# Mutating a minibinder against a bacterial sulfatase-modifying factor enzyme domain-containing protein

The target is a bacterial sulfatase-modifying factor enzyme domain-containing protein.

Target sequence: MRASVEDLQALVIDARAHTFDLVRDLSEEQSRVPLLLTINPFLWEIGHVAYFQEYWVLQHAAGRPPIRSGGDGLYDSAKVAHDARWNLPLPSRAETLHYMLEVRDRVMNYMYSSFDPSRDAYFVLLSVFHEDMHDEAFFITRQTLGYPFPAALQRRDAPPVPVPETSDVSIPGGEYTIGSTADEGFIFDNEKWAHTVSVPAFRISRSLVTQKEFLNFVEAAGAPPPVYWKRAEDGRWLRRHFAEWIPLEPQRPVSNISWFQADAYCRWADRRLPTEFEWEIAARHGGCNQMFGSVWQWTSSDFLPYPGFSEDPYKEYSSPWFRTHKTLRGGAFTTCSRMMRPAYRNFYTPERSDIWAGFRTCALES

Starting binder sequence: MDEEWEEDKELIEEFWEIYEELAKELDNAGDGDPEVRRALRKALWEFVQLYYQVTKEIRRKHRFFRPF

All structures and outcomes here come from computed predictions of the interface, not from measurements.

1. The first mutant, V48M with T55V in the binder's second helix, is predicted to impair binding relative to the starting design, which remains the baseline. Methionine rests on target F260 as valine did, and V55 draws closer to target E351, while binder R66 loses target Y348. These shifts do not clearly explain the setback or single out either mutation.

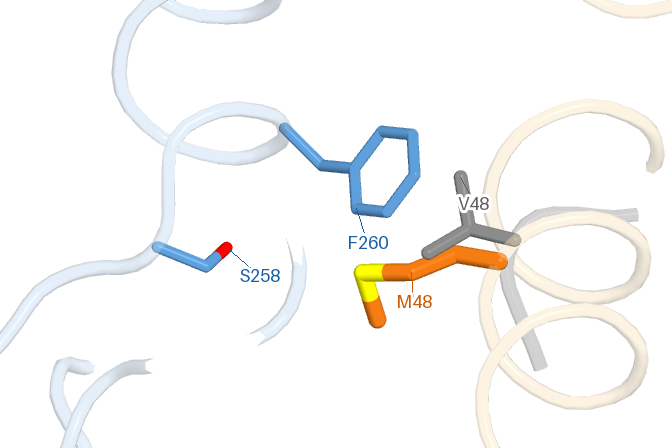
V48M beside target S258 and F260, with the old side chain gray, the new one orange and target residues blue. Each close-up shows one of several predicted models, with close polar atoms joined by dashes; the text follows the consensus of the predictions, so the two can differ.

2. A23P, in the first helix, comes out behind in the prediction. Proline still touches target R267, but two salt bridges disappear: binder E13 to target R323, and binder D27 to target R267. Proline lacks the backbone hydrogen that helical hydrogen bonding needs, so it may distort the helix carrying both acids.

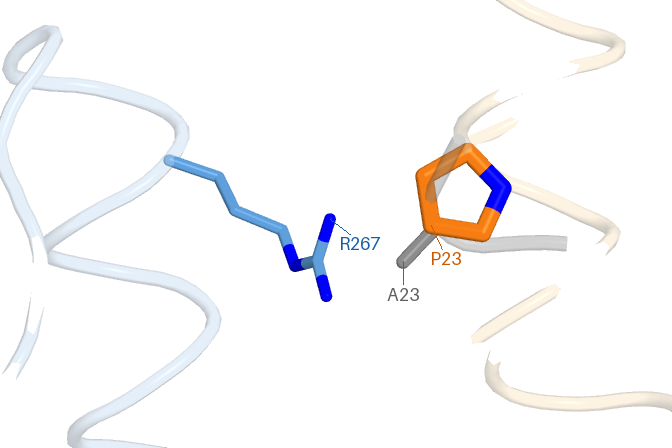
A23P beside target R267.

3. For E6Q with Y52F, the predicted effect is strongly negative. Position 6, in the first helix, gives up a marginal contact with target R323, while position 52, in the second, stays against target E351. The missing charge or hydroxyl could matter, but the contacts do not account for so large a loss.

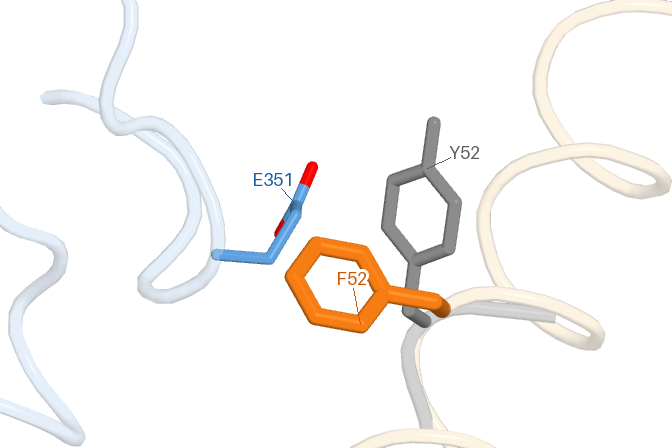
Y52F beside target E351.

4. K9R with R66Y leaves predicted binding about the same, and the baseline stands. In the first helix, R9 adds hydrogen bonds to the backbone of target S319 and P320. In the binder's terminal loop, Y66 loses arginine's contacts with target W321, N346, F347 and Y348. A gain at one site may offset a loss at the other.

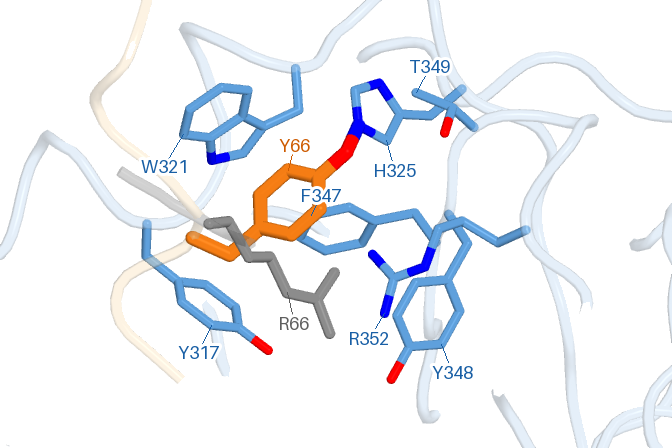
R66Y near target W321, F347, Y348 and R352.

5. Together, I12L, W45F and R59T are predicted to impair binding. F45 reaches more of the target's nonpolar surface than tryptophan did, adding F217, A223 and A264. However, L12 lets go of target T324, and T59 trades a salt bridge with target E351 for contact with target L37. The losses may outweigh the extra packing.

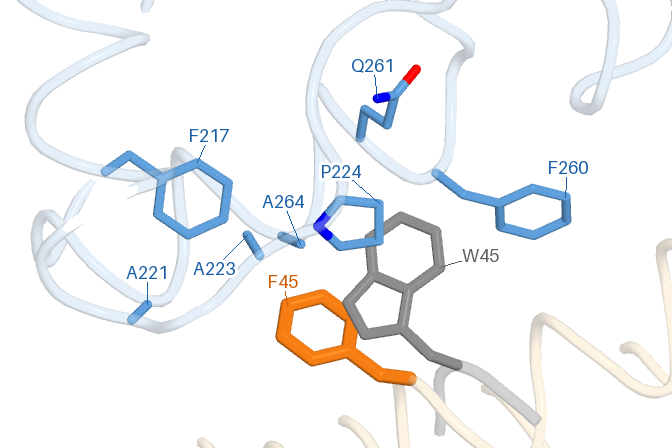
W45F among target F217, A223, P224 and A264.

6. The mutant carrying D27N and F68Y falls behind the baseline in the prediction. The terminal tyrosine keeps target H134 and A137 and adds M133. Neutral N27 lies against target R267 but cannot form aspartate's salt bridge, a plausible cost that this pairing does not isolate.

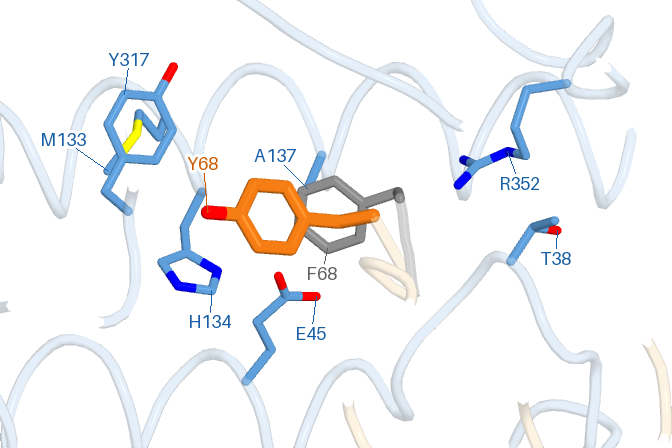
F68Y near target M133, H134 and A137.

7. A23V, R59H and F65L have a neutral predicted effect and are not kept. V23 still meets target R267, and loop position 65 still only grazes the target. H59 exchanges the salt bridge with target E351 for packing against target T349, which suggests that this bridge is replaceable in some settings.

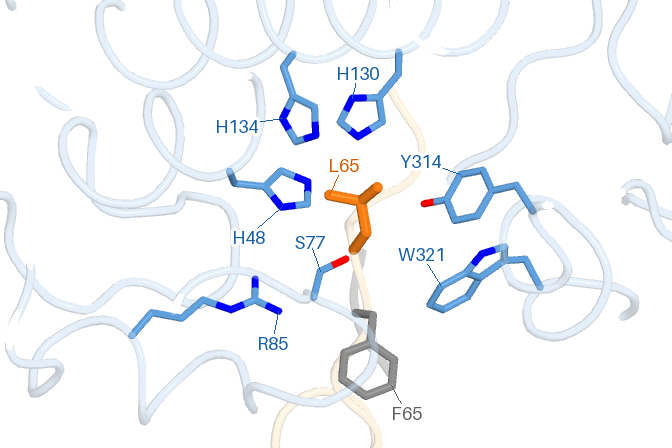
F65L near target S77, Y314 and W321.

8. W16L with F64L is predicted to improve binding, and this mutant becomes the baseline. In the first helix, tryptophan spanned target D302, R323 through K326, and P350; leucine keeps P350 and picks up F260. In the loop, L64 retains target W321 and adds packing and a backbone hydrogen bond with target H325. A compact nonpolar fit may count for more than breadth of contact, though either mutation could be responsible.

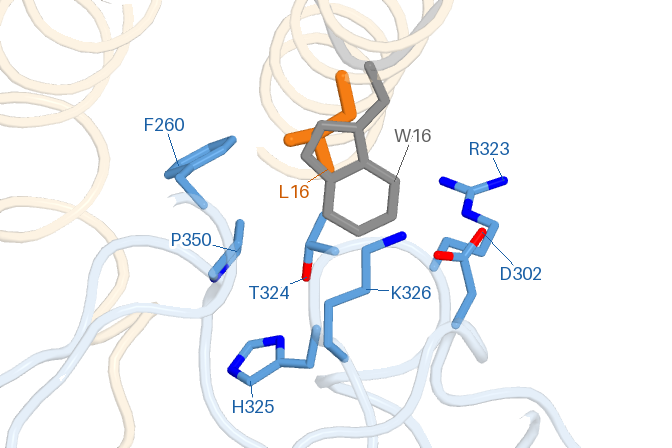
W16L among target F260, D302, H325 and P350.

9. K9V comes out far ahead in the prediction and joins the baseline. Lysine touched target T324 but held its positive charge near target R323. Valine packs against both. This mutation stands alone, so the gain is its own, probably because it replaces charge repulsion with close packing.

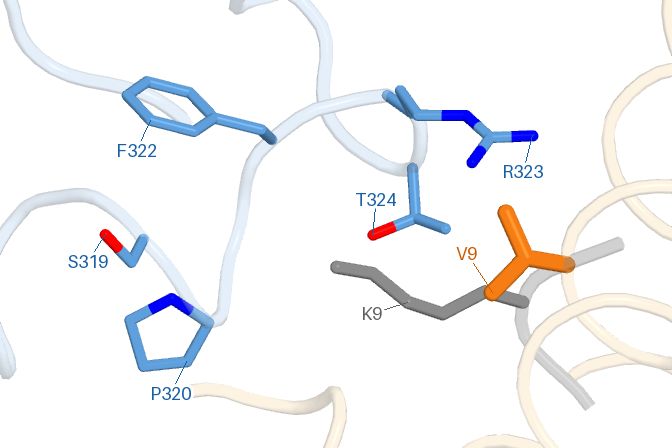
K9V beside target R323 and T324.

10. The predicted effect of E13N, R41L and L64Y is negative. N13 forfeits the salt bridge to target R323. In the second helix, L41 gains target F217 but loses a hydrogen bond to the backbone of target A221. Y64 settles on target P320, where this baseline's leucine makes only glancing contacts. The lost polar interactions are a possible cause.

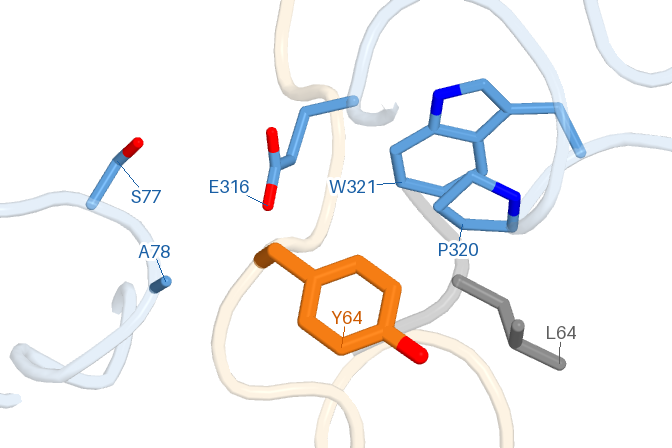
L64Y near target P320 and W321, with the old binder laid onto the new pose.

11. E13R, G30K and R41W come out ahead in the prediction, and all three are carried forward. R13 swaps a salt bridge with target R323 for one with target D302, and hydrogen bonds to the R323 backbone despite the like charges. Where glycine made no steady contact, K30 pairs with target D270 and bonds to the backbone of target R267. W41 gives up arginine's hydrogen bond but covers target F217, A221, A264 and W268, a nonpolar patch suited to a broad ring. Each could contribute.

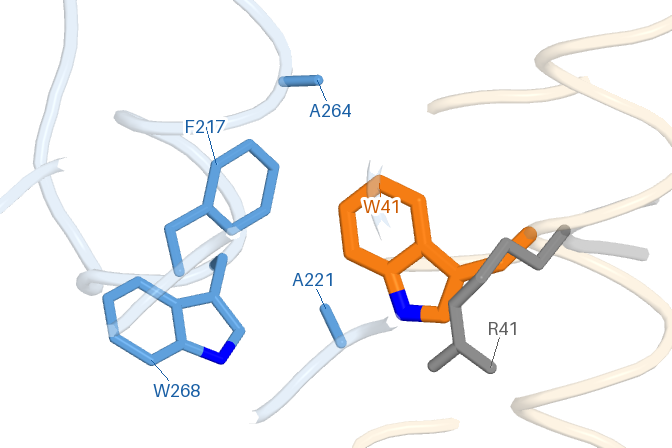
R41W among target F217, A221, A264 and W268.

12. K24Q with R63D finishes about level in the prediction, leaving the baseline unchanged. Position 24 only brushes target R267 either way. D63 drops arginine's hydrogen bonds to the backbone of target S77 and A78, but also removes a positive charge near target R85, and binder R60 gains a salt bridge with target D83. These changes may cancel.

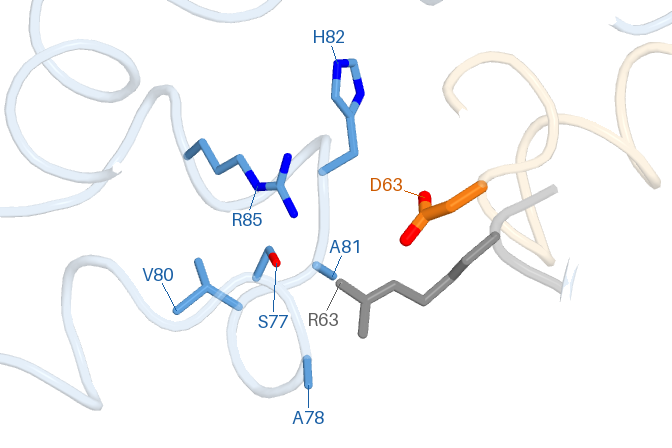
R63D near target S77, A78, H82 and R85.

13. V48G is predicted to impair binding severely. Valine sits against the ring of target F260, which glycine scarcely reaches. Removing the side chain probably leaves a gap in the nonpolar packing, and glycine's flexibility may also loosen the second helix.

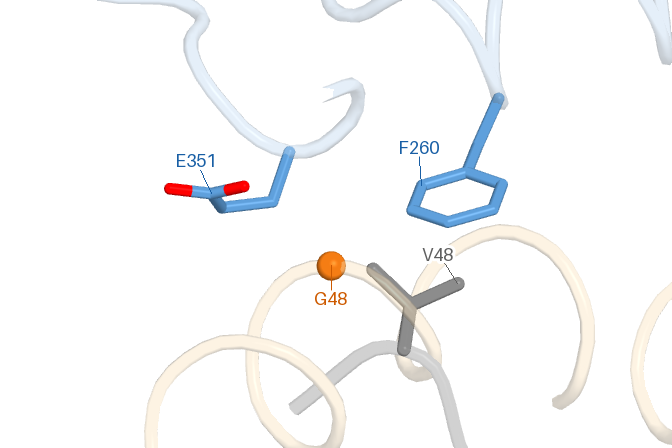
V48G near target F260 and E351, with the old binder laid onto the new pose.

14. With A23I and K30V, the predicted effect is negative. The larger I23 adds target A264, but V30 loses both the salt bridge to target D270 and the hydrogen bond to the backbone of target R267. This fits a useful role for lysine, although extra bulk at position 23 could also cost something.

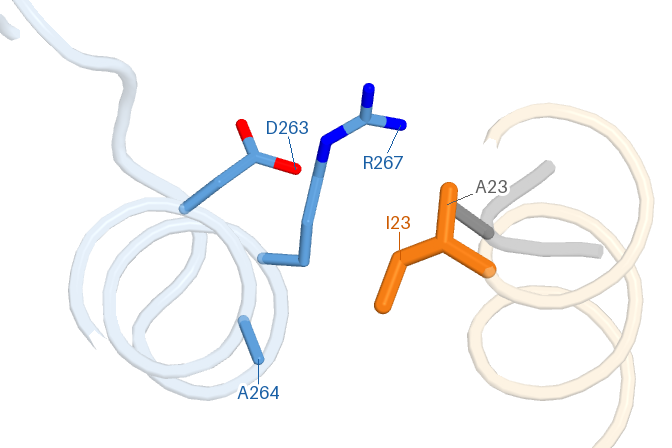
A23I beside target D263, A264 and R267.

15. The combination of V48I, T55I and R59T comes out behind in the prediction. I48 stays on target F260, and I55 now presses against target E351, while T59 loses the salt bridge to that glutamate and the contact with target T349. Giving an acid a nonpolar neighbor in place of a positive partner may be unfavorable.

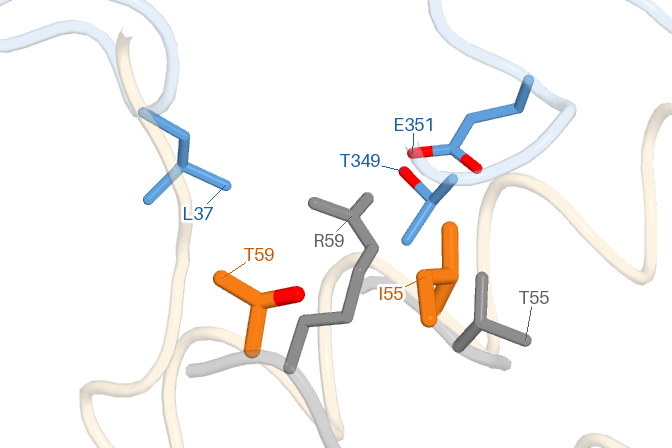
R59T and T55I near target L37, T349 and E351.

16. R13Y, L16I and E20N, all in the first helix, are predicted to impair binding. Y13 keeps the hydrogen bond to the backbone of target R323 but loses the salt bridge to target D302. N20 reduces a salt bridge with target R267 to a hydrogen bond. Since I16 still meets target F260, the lost charge pairs seem the likelier explanation.

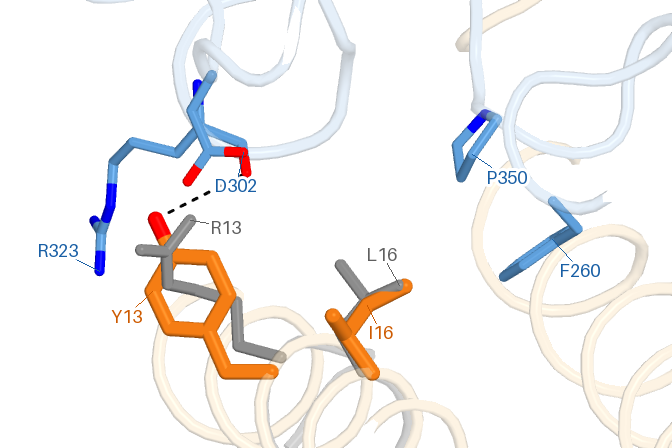
R13Y and L16I near target F260, D302, R323 and P350.

The best design is mutant 11, which carries K9V, E13R, W16L, G30K, R41W and F64L. It comes out far ahead of the start in the prediction, with a confidently modelled interface.

Final binder sequence: MDEEWEEDVELIREFLEIYEELAKELDNAKDGDPEVRRALWKALWEFVQLYYQVTKEIRRKHRLFRPF

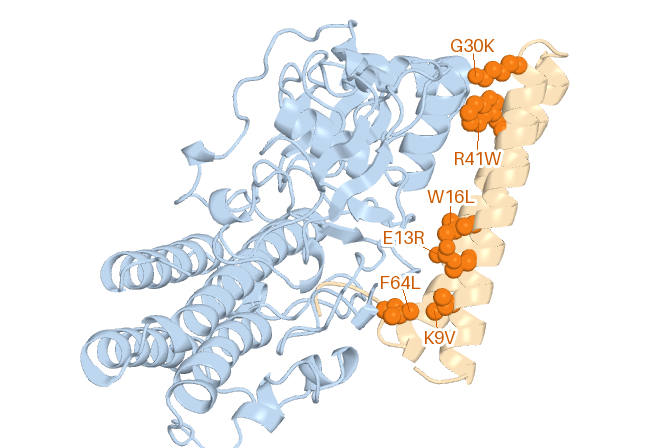
The final complex, with the target pale blue, the binder pale orange and side chains that differ from the start as orange spheres.

The predictions favor nonpolar packing around target F260, supplied by binder L16, Y19, V48 and Y51, and a small uncharged side chain at binder position 9 beside target R323. Single mutations give the clearest support to the valines at 9 and 48. Nearby, binder W41 and W45 lay large rings over the target surface around F217, P224 and A264. The terminal loop adds contacts, notably from binder R66 to target W321 and N346 through Y348.

Along the helices, the predictions favor complementary charges: binder R13 with target D302, binder E20 and D27 with target R267, binder K30 with target D270, and binder R59 with target E351. These preferences are less certain because they rest on combined mutations, as does the case for keeping binder E6 and Y52. The binder choices to avoid are lysine at 9, proline at 23, glycine at 48 and, more tentatively, neutral replacements that break those salt bridges.